Student: The target is the endolytic peptidoglycan transglycosylase RlpA from Ramlibacter cellulosilyticus, possibly just one domain of it.

Target sequence: MFMAFAAAQPLPDASTEQAQQVPSELGRGKATWYGAKFHGRRTSSGERFDMHAFTAAHETLPFGTLVRVRNPANGREVVVRINDRAPRLRDRIIDLSRAAASALGFVKAGQAQVVLVER

Starting nanobody: QVQLQESGGGLVQAGGSLRLSCKASGITSRINIMTWYRQAPGKERELVALITSSGYTQTVDSVKGRFTISRDNVQNTVYLEMNNLKPEDTAVYYCNALDVETDDEYWGQGTQVTVSS

Folding the sequences together gives this model.
């Protein structure tokens, strides 16, 4: 148990991450983003990339997975849908649409440290 | 280029309801994301809900089931329906608009919501 702390929580709506359950934390690491150069091109899922939609590329998560992406530096968060693939490059764990990165406040910086939680 | 005007705030008893409106004017055709934030005294501004131009919505867990965001594209207005209000919902509520292509972000002046116990 240790983990748990879980600490804390009440669970759901039943759940919290901080364990707290549930929802489960999927990872921590660097997010980057991609935008206009790729807009309209097919993603790995076959869906066309729309830089205005809340979508992301991930190395292994199934297409259609909803992921809550939290930027702890500014407290912003969004939910994205995985529709594309990107290799894991060192500490980069996710590559977001421009819309998602903009809502998270890091477009100009190009990257941010994020926490991913399965929705 | 875009101006946002919030309205609908006020004083309400716990358990009550309010509907906030955010009317956008100016060059609004490129606004992709409209967001409600709130800021209580002494706290940082926090996300409440967002809606995209395609109609996709998200709300934070603390207000899930009580608050609903919606939009009227004809009137260029985004609404936040707030039900079962609690004293901890007391804050200034701010409307935000984002043009994803330019990264331009616009803020309204805010509307006060006060929930008395």

Tutor: All structures and binding effects here are predictions from models, not measurements.

Student: Numbering each chain sequentially, the first round changes the binder's isoleucine 33 to tryptophan, leucine 98 to asparagine and valine 100 to tyrosine. Does this outperform the starting design?

Tutor: No, it is predicted to underperform. In CDR1, Ile33 rests against the target's Phe54. In CDR3, Leu98 meets the target's Ser102 and Ala103, while Val100 lies against its Arg98 and Ala99, with a backbone hydrogen bond to that arginine. The variant has no reliable placement, so crowding and lost hydrophobic contact are only guesses. The start remains the incumbent, our best so far.

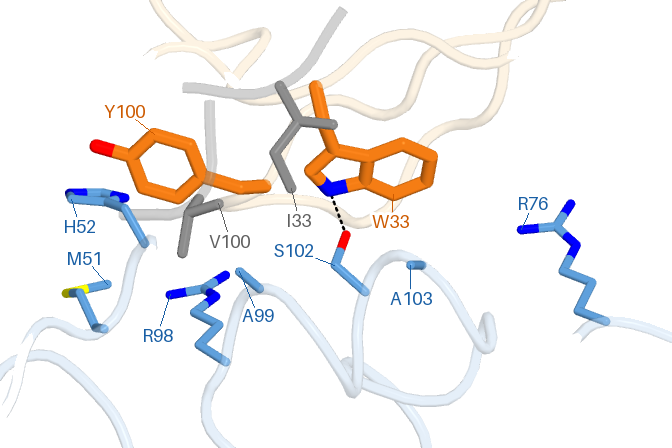
Valine 100 to tyrosine and isoleucine 33 to tryptophan near the target's His52, Arg98 and Ser102, with old side chains gray, new ones orange and target residues blue. Each close-up shows one of several predicted models, with close polar atoms joined by dashes; a bond that most other predictions lack is treated as absent in the text.

Student: Does leucine 50 to valine, in CDR2, disrupt association?

Tutor: Yes, the model expects disruption. Leu50 also lies against the target's Phe54. Valine is shorter and may not reach the ring, though the variant's position is too uncertain to tell.

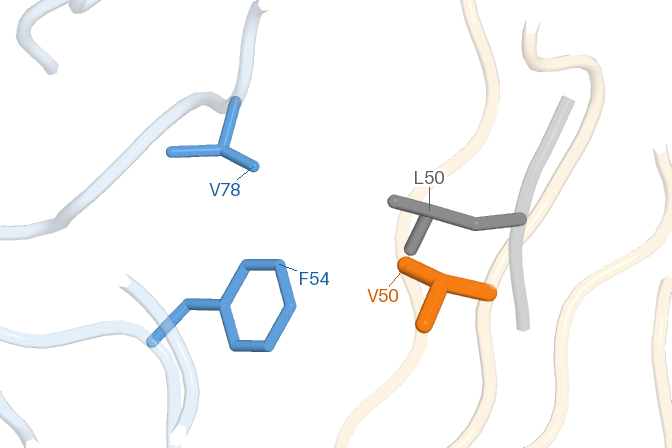
Leucine 50 to valine, with the target's Phe54 and Val78.

Student: What happens to affinity with tyrosine 56 to methionine, leucine 98 to glycine and aspartate 103 to glutamate?

Tutor: Predicted affinity falls. Tyr56 in CDR2 grazes the target's Phe54 and Val79, and Asp103 in CDR3 hydrogen-bonds to its Ser102. Glycine removes Leu98's side chain and may loosen the loop, but no clear complex emerges and the replacements cannot be judged separately.

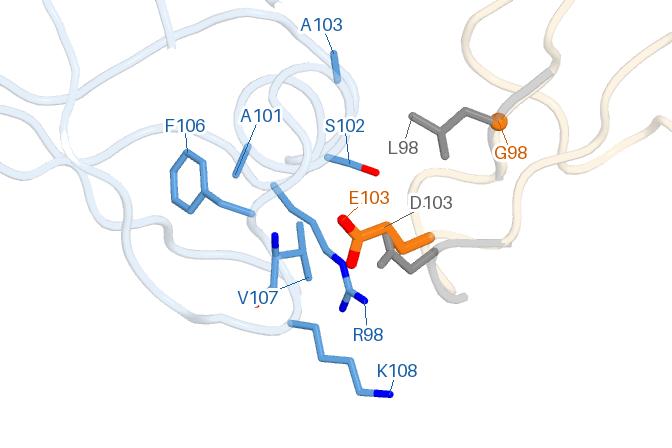
Aspartate 103 to glutamate and leucine 98 to glycine, overlaid on the earlier pose near the target's Ser102, Ala103 and Val107.

Student: Does asparagine 32 to arginine, in CDR1, strengthen or weaken the complex?

Tutor: It weakens it, in the prediction. Asn32 hydrogen-bonds to the target's His52. A long, positive side chain may suit that spot poorly, although where arginine would sit is unresolved.

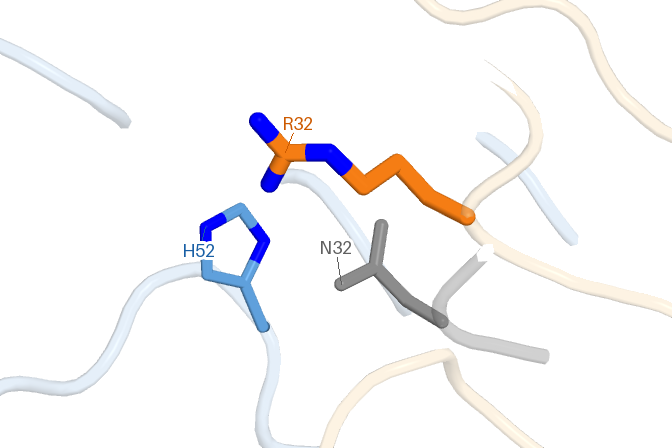
Asparagine 32 to arginine beside the target's His52.

Student: Could threonine 28 to isoleucine weaken the interaction?

Tutor: Unlikely; it is expected to stay similar. Neither side chain at this CDR1 position keeps contact with the target. The binder's Asp103 loses its hydrogen bond to the target's Ser102, at no evident cost. The incumbent stays.

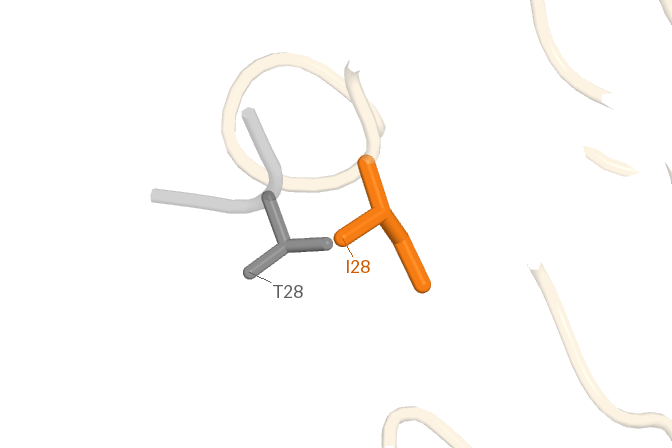
Threonine 28 to isoleucine, with no target residue near enough to show.

Student: Does combining tyrosine 56 to tryptophan, valine 100 to isoleucine and aspartate 103 to tyrosine outperform the incumbent?

Tutor: No, its computed binding is worse. All three add bulk, near the target's Phe54, Arg98 and Ser102 respectively. Crowding is plausible, but the model offers no trustworthy arrangement to check.

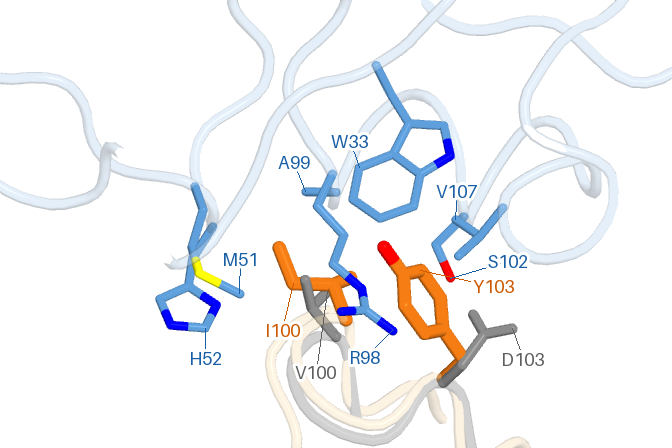
Valine 100 to isoleucine and aspartate 103 to tyrosine, overlaid on the earlier pose near the target's His52, Arg98 and Ser102.

Student: Do threonine 52 to aspartate, glutamine 58 to alanine and threonine 102 to serine disrupt association?

Tutor: Yes, disruption is predicted. Thr52 and Thr102 only brush the target's Phe54 and Arg98, respectively. Gln58 in CDR2 does more, touching Phe54 and Val79 and hydrogen-bonding to the Val79 backbone. Alanine's side chain cannot make that bond, and aspartate would bring charge near a hydrophobic ring. Either could matter; the new contacts are unknown.

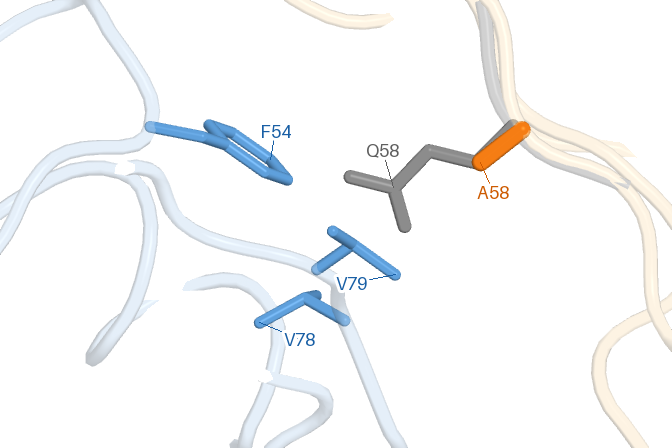
Glutamine 58 to alanine, overlaid on the earlier pose beside the target's Phe54 and Val79.

Student: What does leucine 50 to tyrosine do to affinity?

Tutor: Modelled affinity drops. An aromatic partner for the target's Phe54 sounds attractive, yet the variant finds no convincing fit. Perhaps a rigid ring is harder to accommodate than leucine.

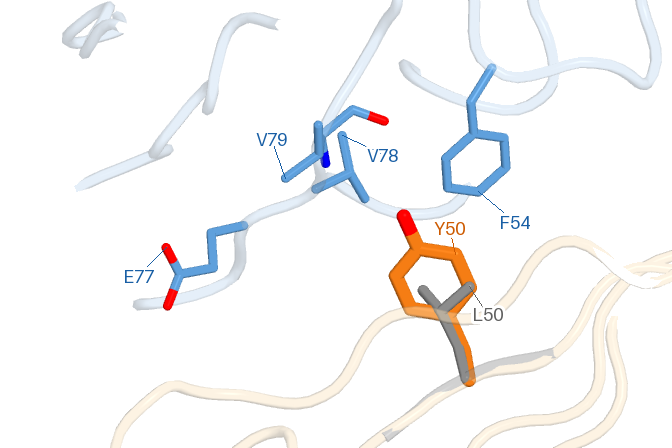
Leucine 50 to tyrosine, overlaid on the earlier pose near the target's Phe54, Glu77 and Val79.

Student: Does leucine 98 to phenylalanine strengthen the complex or weaken it?

Tutor: The predicted complex is weaker, and poorly defined. Leu98 meets the target's helix at the small Ser102 and Ala103. Phenylalanine is also hydrophobic, so I infer that shape matters here.

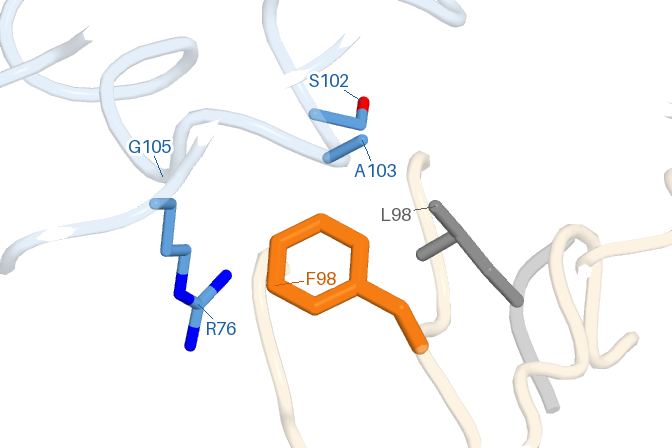
Leucine 98 to phenylalanine near the target's Arg76, Ser102 and Ala103.

Student: Could leucine 50 to arginine weaken the interaction?

Tutor: Unlikely; the prediction is that it strengthens it greatly, and this becomes the incumbent. Arg50 keeps the contact with the target's Phe54 and adds a hydrogen bond to the backbone of its Glu77. Unlike valine or tyrosine, arginine offers a long, flexible stem ending in hydrogen-bond donors, which may let it do both.

The binder also shifts. Its Asn32 now hydrogen-bonds to the target's Ser102, and Ile33 reaches Ser102 and Ala103. Meanwhile, its Leu98 leaves Ser102, and Val100 loses both Ala99 and the backbone bond to Arg98. The gain may reflect this whole rearrangement.

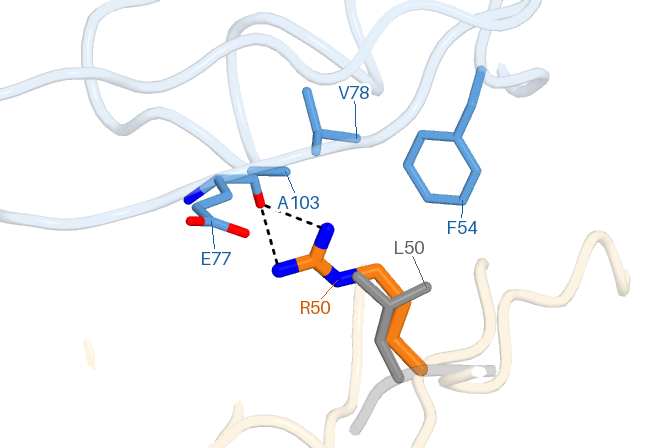
Leucine 50 to arginine, with the target's Phe54, Glu77 and Ala103.

Student: Does glutamine 58 to serine outperform this Arg50 incumbent?

Tutor: No, it is predicted to do far worse, with no dependable binding position. Serine is polar but probably too short to reproduce glutamine's bond to the target's Val79 backbone, or its contact with Phe54. Made alone, this replacement points to Gln58 more clearly than the alanine combination does.

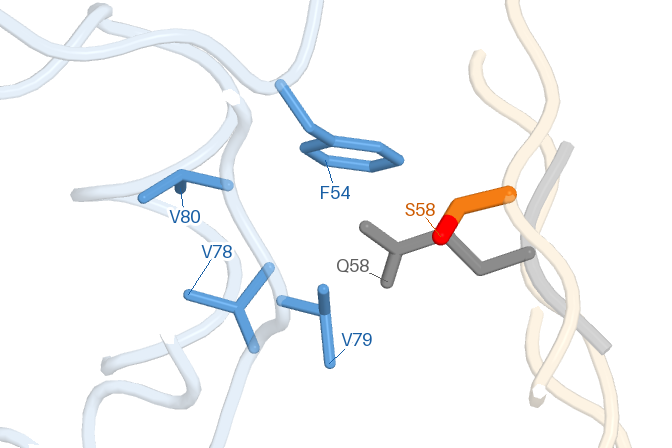
Glutamine 58 to serine near the target's Phe54 and Val79.

Student: Do isoleucine 33 to tyrosine, leucine 98 to methionine and valine 100 to isoleucine disrupt association?

Tutor: Yes, severely, according to the model. In the incumbent, Ile33 touches the target's Phe54, Ser102 and Ala103, while Leu98 meets Ala103 and Val100 meets Arg98. Reshaping these side chains together may spoil the fit, but the variant's contacts cannot be read.

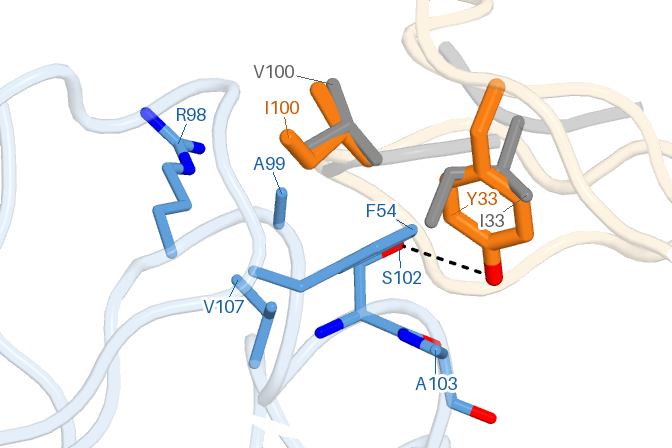
Isoleucine 33 to tyrosine and valine 100 to isoleucine, with the target's Phe54, Arg98 and Ala103.

Student: What happens to affinity with arginine 50 to leucine, aspartate 99 to arginine and glutamate 101 to aspartate?

Tutor: Predicted affinity rises, making this the incumbent. Leu50 retains the target's Phe54 but gives up the Glu77 backbone bond. In CDR3, Asp99 has no lasting contact, and Arg99 only skims the target's Ser102. Glu101 grazes the target's Arg98 and Lys108, whereas the shorter Asp101 hydrogen-bonds to His52 and, through the backbone, to Arg98.

The binder shifts again. Its Asn32 and Ile33 lose their contacts with the target's helix, while Leu47 regains Glu77, Leu98 regains Ser102 and Val100 meets His52. Asp101's bonds are a tempting explanation, but no variant separates it from Arg99.

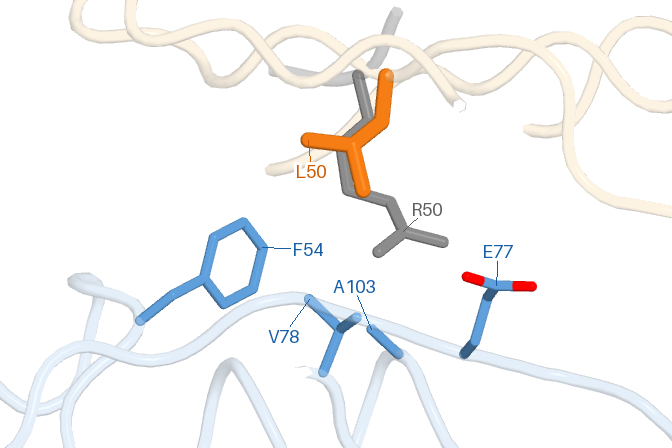
Arginine 50 to leucine, with the target's Phe54, Glu77 and Ala103.

Student: From that design, does aspartate 101 to tryptophan strengthen or weaken the complex?

Tutor: It weakens the modelled complex sharply, leaving its arrangement uncertain. Aspartate's small carboxylate can accept a hydrogen bond from the target's His52, and the bulky indole is probably no substitute.

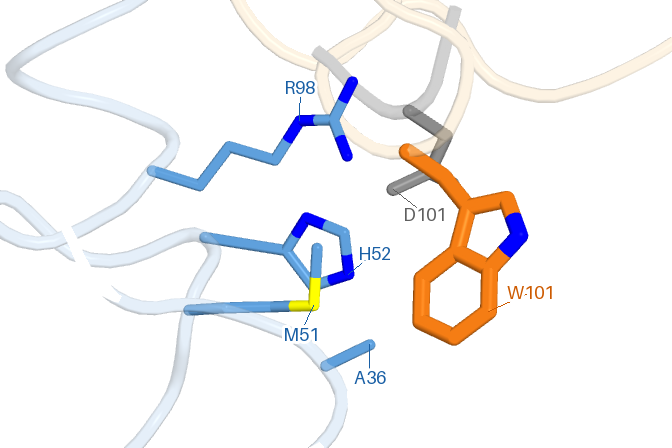
Aspartate 101 to tryptophan near the target's Met51, His52 and Arg98.

Student: Could asparagine 32 to glutamine, valine 100 to serine and aspartate 103 to glutamine weaken the interaction?

Tutor: Yes, a large weakening is expected. Asn32 now only brushes the target's His52, but Val100 nestles against His52, Arg98 and Ala99, and Asp103 bonds to Ser102 and touches Val107. Serine offers less hydrophobic surface, and glutamine at 103 removes a charge. With no settled complex, I cannot apportion the loss.

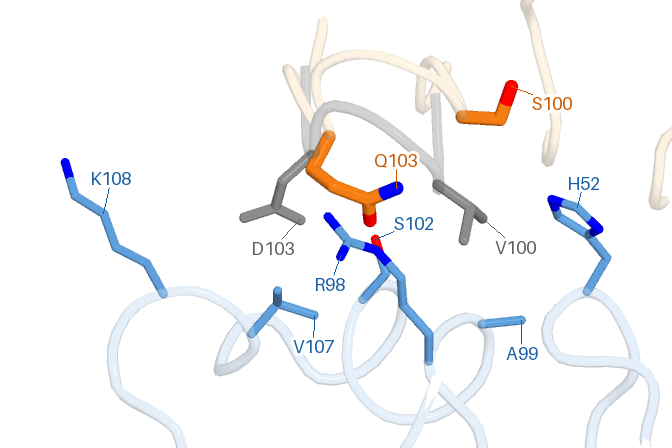
Aspartate 103 to glutamine and valine 100 to serine, overlaid on the earlier pose near the target's His52, Ser102 and Val107.

Student: Does tyrosine 56 to phenylalanine outperform the incumbent?

Tutor: No, predicted binding is much poorer, and the placement is unreliable. Tyr56 now lies against the target's Phe54. Only a hydroxyl is removed, and it has no identified bond to the target, so the contacts leave this unexplained.

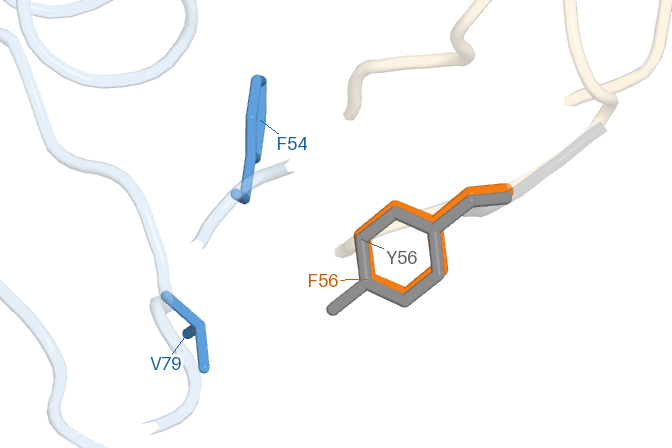
Tyrosine 56 to phenylalanine beside the target's Phe54 and Val79.

Student: Does aspartate 101 to tyrosine disrupt association?

Tutor: Yes, the computed disruption is large. Like tryptophan, tyrosine yields no credible fit. Despite its hydroxyl, it is probably too long to preserve aspartate's bonding to the target's His52 and Arg98.

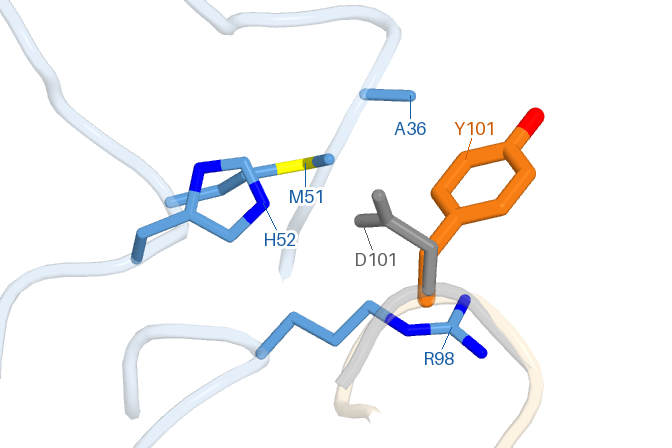
Aspartate 101 to tyrosine near the target's Met51, His52 and Arg98.

Student: How does affinity respond to isoleucine 33 to glutamate, tyrosine 56 to valine and valine 100 to threonine?

Tutor: It is predicted to fall steeply. Ile33 and Tyr56 both touch the target's Phe54; one becomes charged and the other shrinks. Threonine keeps valine's shape but adds polarity by the target's His52 and Ala99. Lost hydrophobic contact seems plausible, though no firm structure supports it.

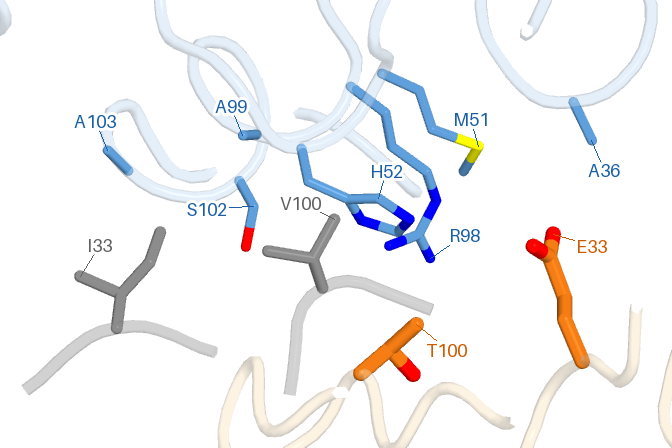
Valine 100 to threonine and isoleucine 33 to glutamate near the target's His52, Arg98 and Ala103.

Student: Which design is best overall, and what does this target want?

Tutor: The best carries just aspartate 99 to arginine and glutamate 101 to aspartate relative to the start. Its predicted binding is far better, with moderate confidence in the interface.

Its sequence: QVQLQESGGGLVQAGGSLRLSCKASGITSRINIMTWYRQAPGKERELVALITSSGYTQTVDSVKGRFTISRDNVQNTVYLEMNNLKPEDTAVYYCNALRVDTDDEYWGQGTQVTVSS

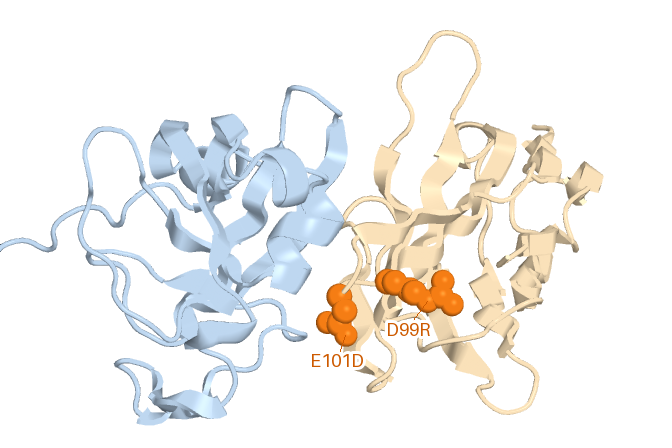
The whole final complex, target pale blue and binder pale orange, with side chains differing from the start as orange spheres.

Tutor: The predictions favor surrounding the target's Phe54 with the binder's Ile33, Leu50, Thr52 and Tyr56. Arginine also suits position 50, though it is untested alongside Arg99 and Asp101. Position 58 favors glutamine, long enough to reach the target's Val79 backbone.

In CDR3, they favor aliphatic Leu98 against the target's Ser102, and compact Val100 against its His52, Arg98 and Ala99. Small, acidic Asp101, carried with Arg99, bonds to His52 and Arg98, while Asp103 bonds to Ser102.

The binder's Glu105 forms a salt bridge with the target's Arg76. In the framework, Leu47 touches the target's Glu77, and Asp61 pairs with its Arg68 and Arg119, although the binder's Lys64 puts a like charge near Arg119. No round tests these positions.

The predictions argue against aromatic rings at binder positions 50, 98 and 101, shortening 50 or 58, arginine at 32, and removing Tyr56's hydroxyl.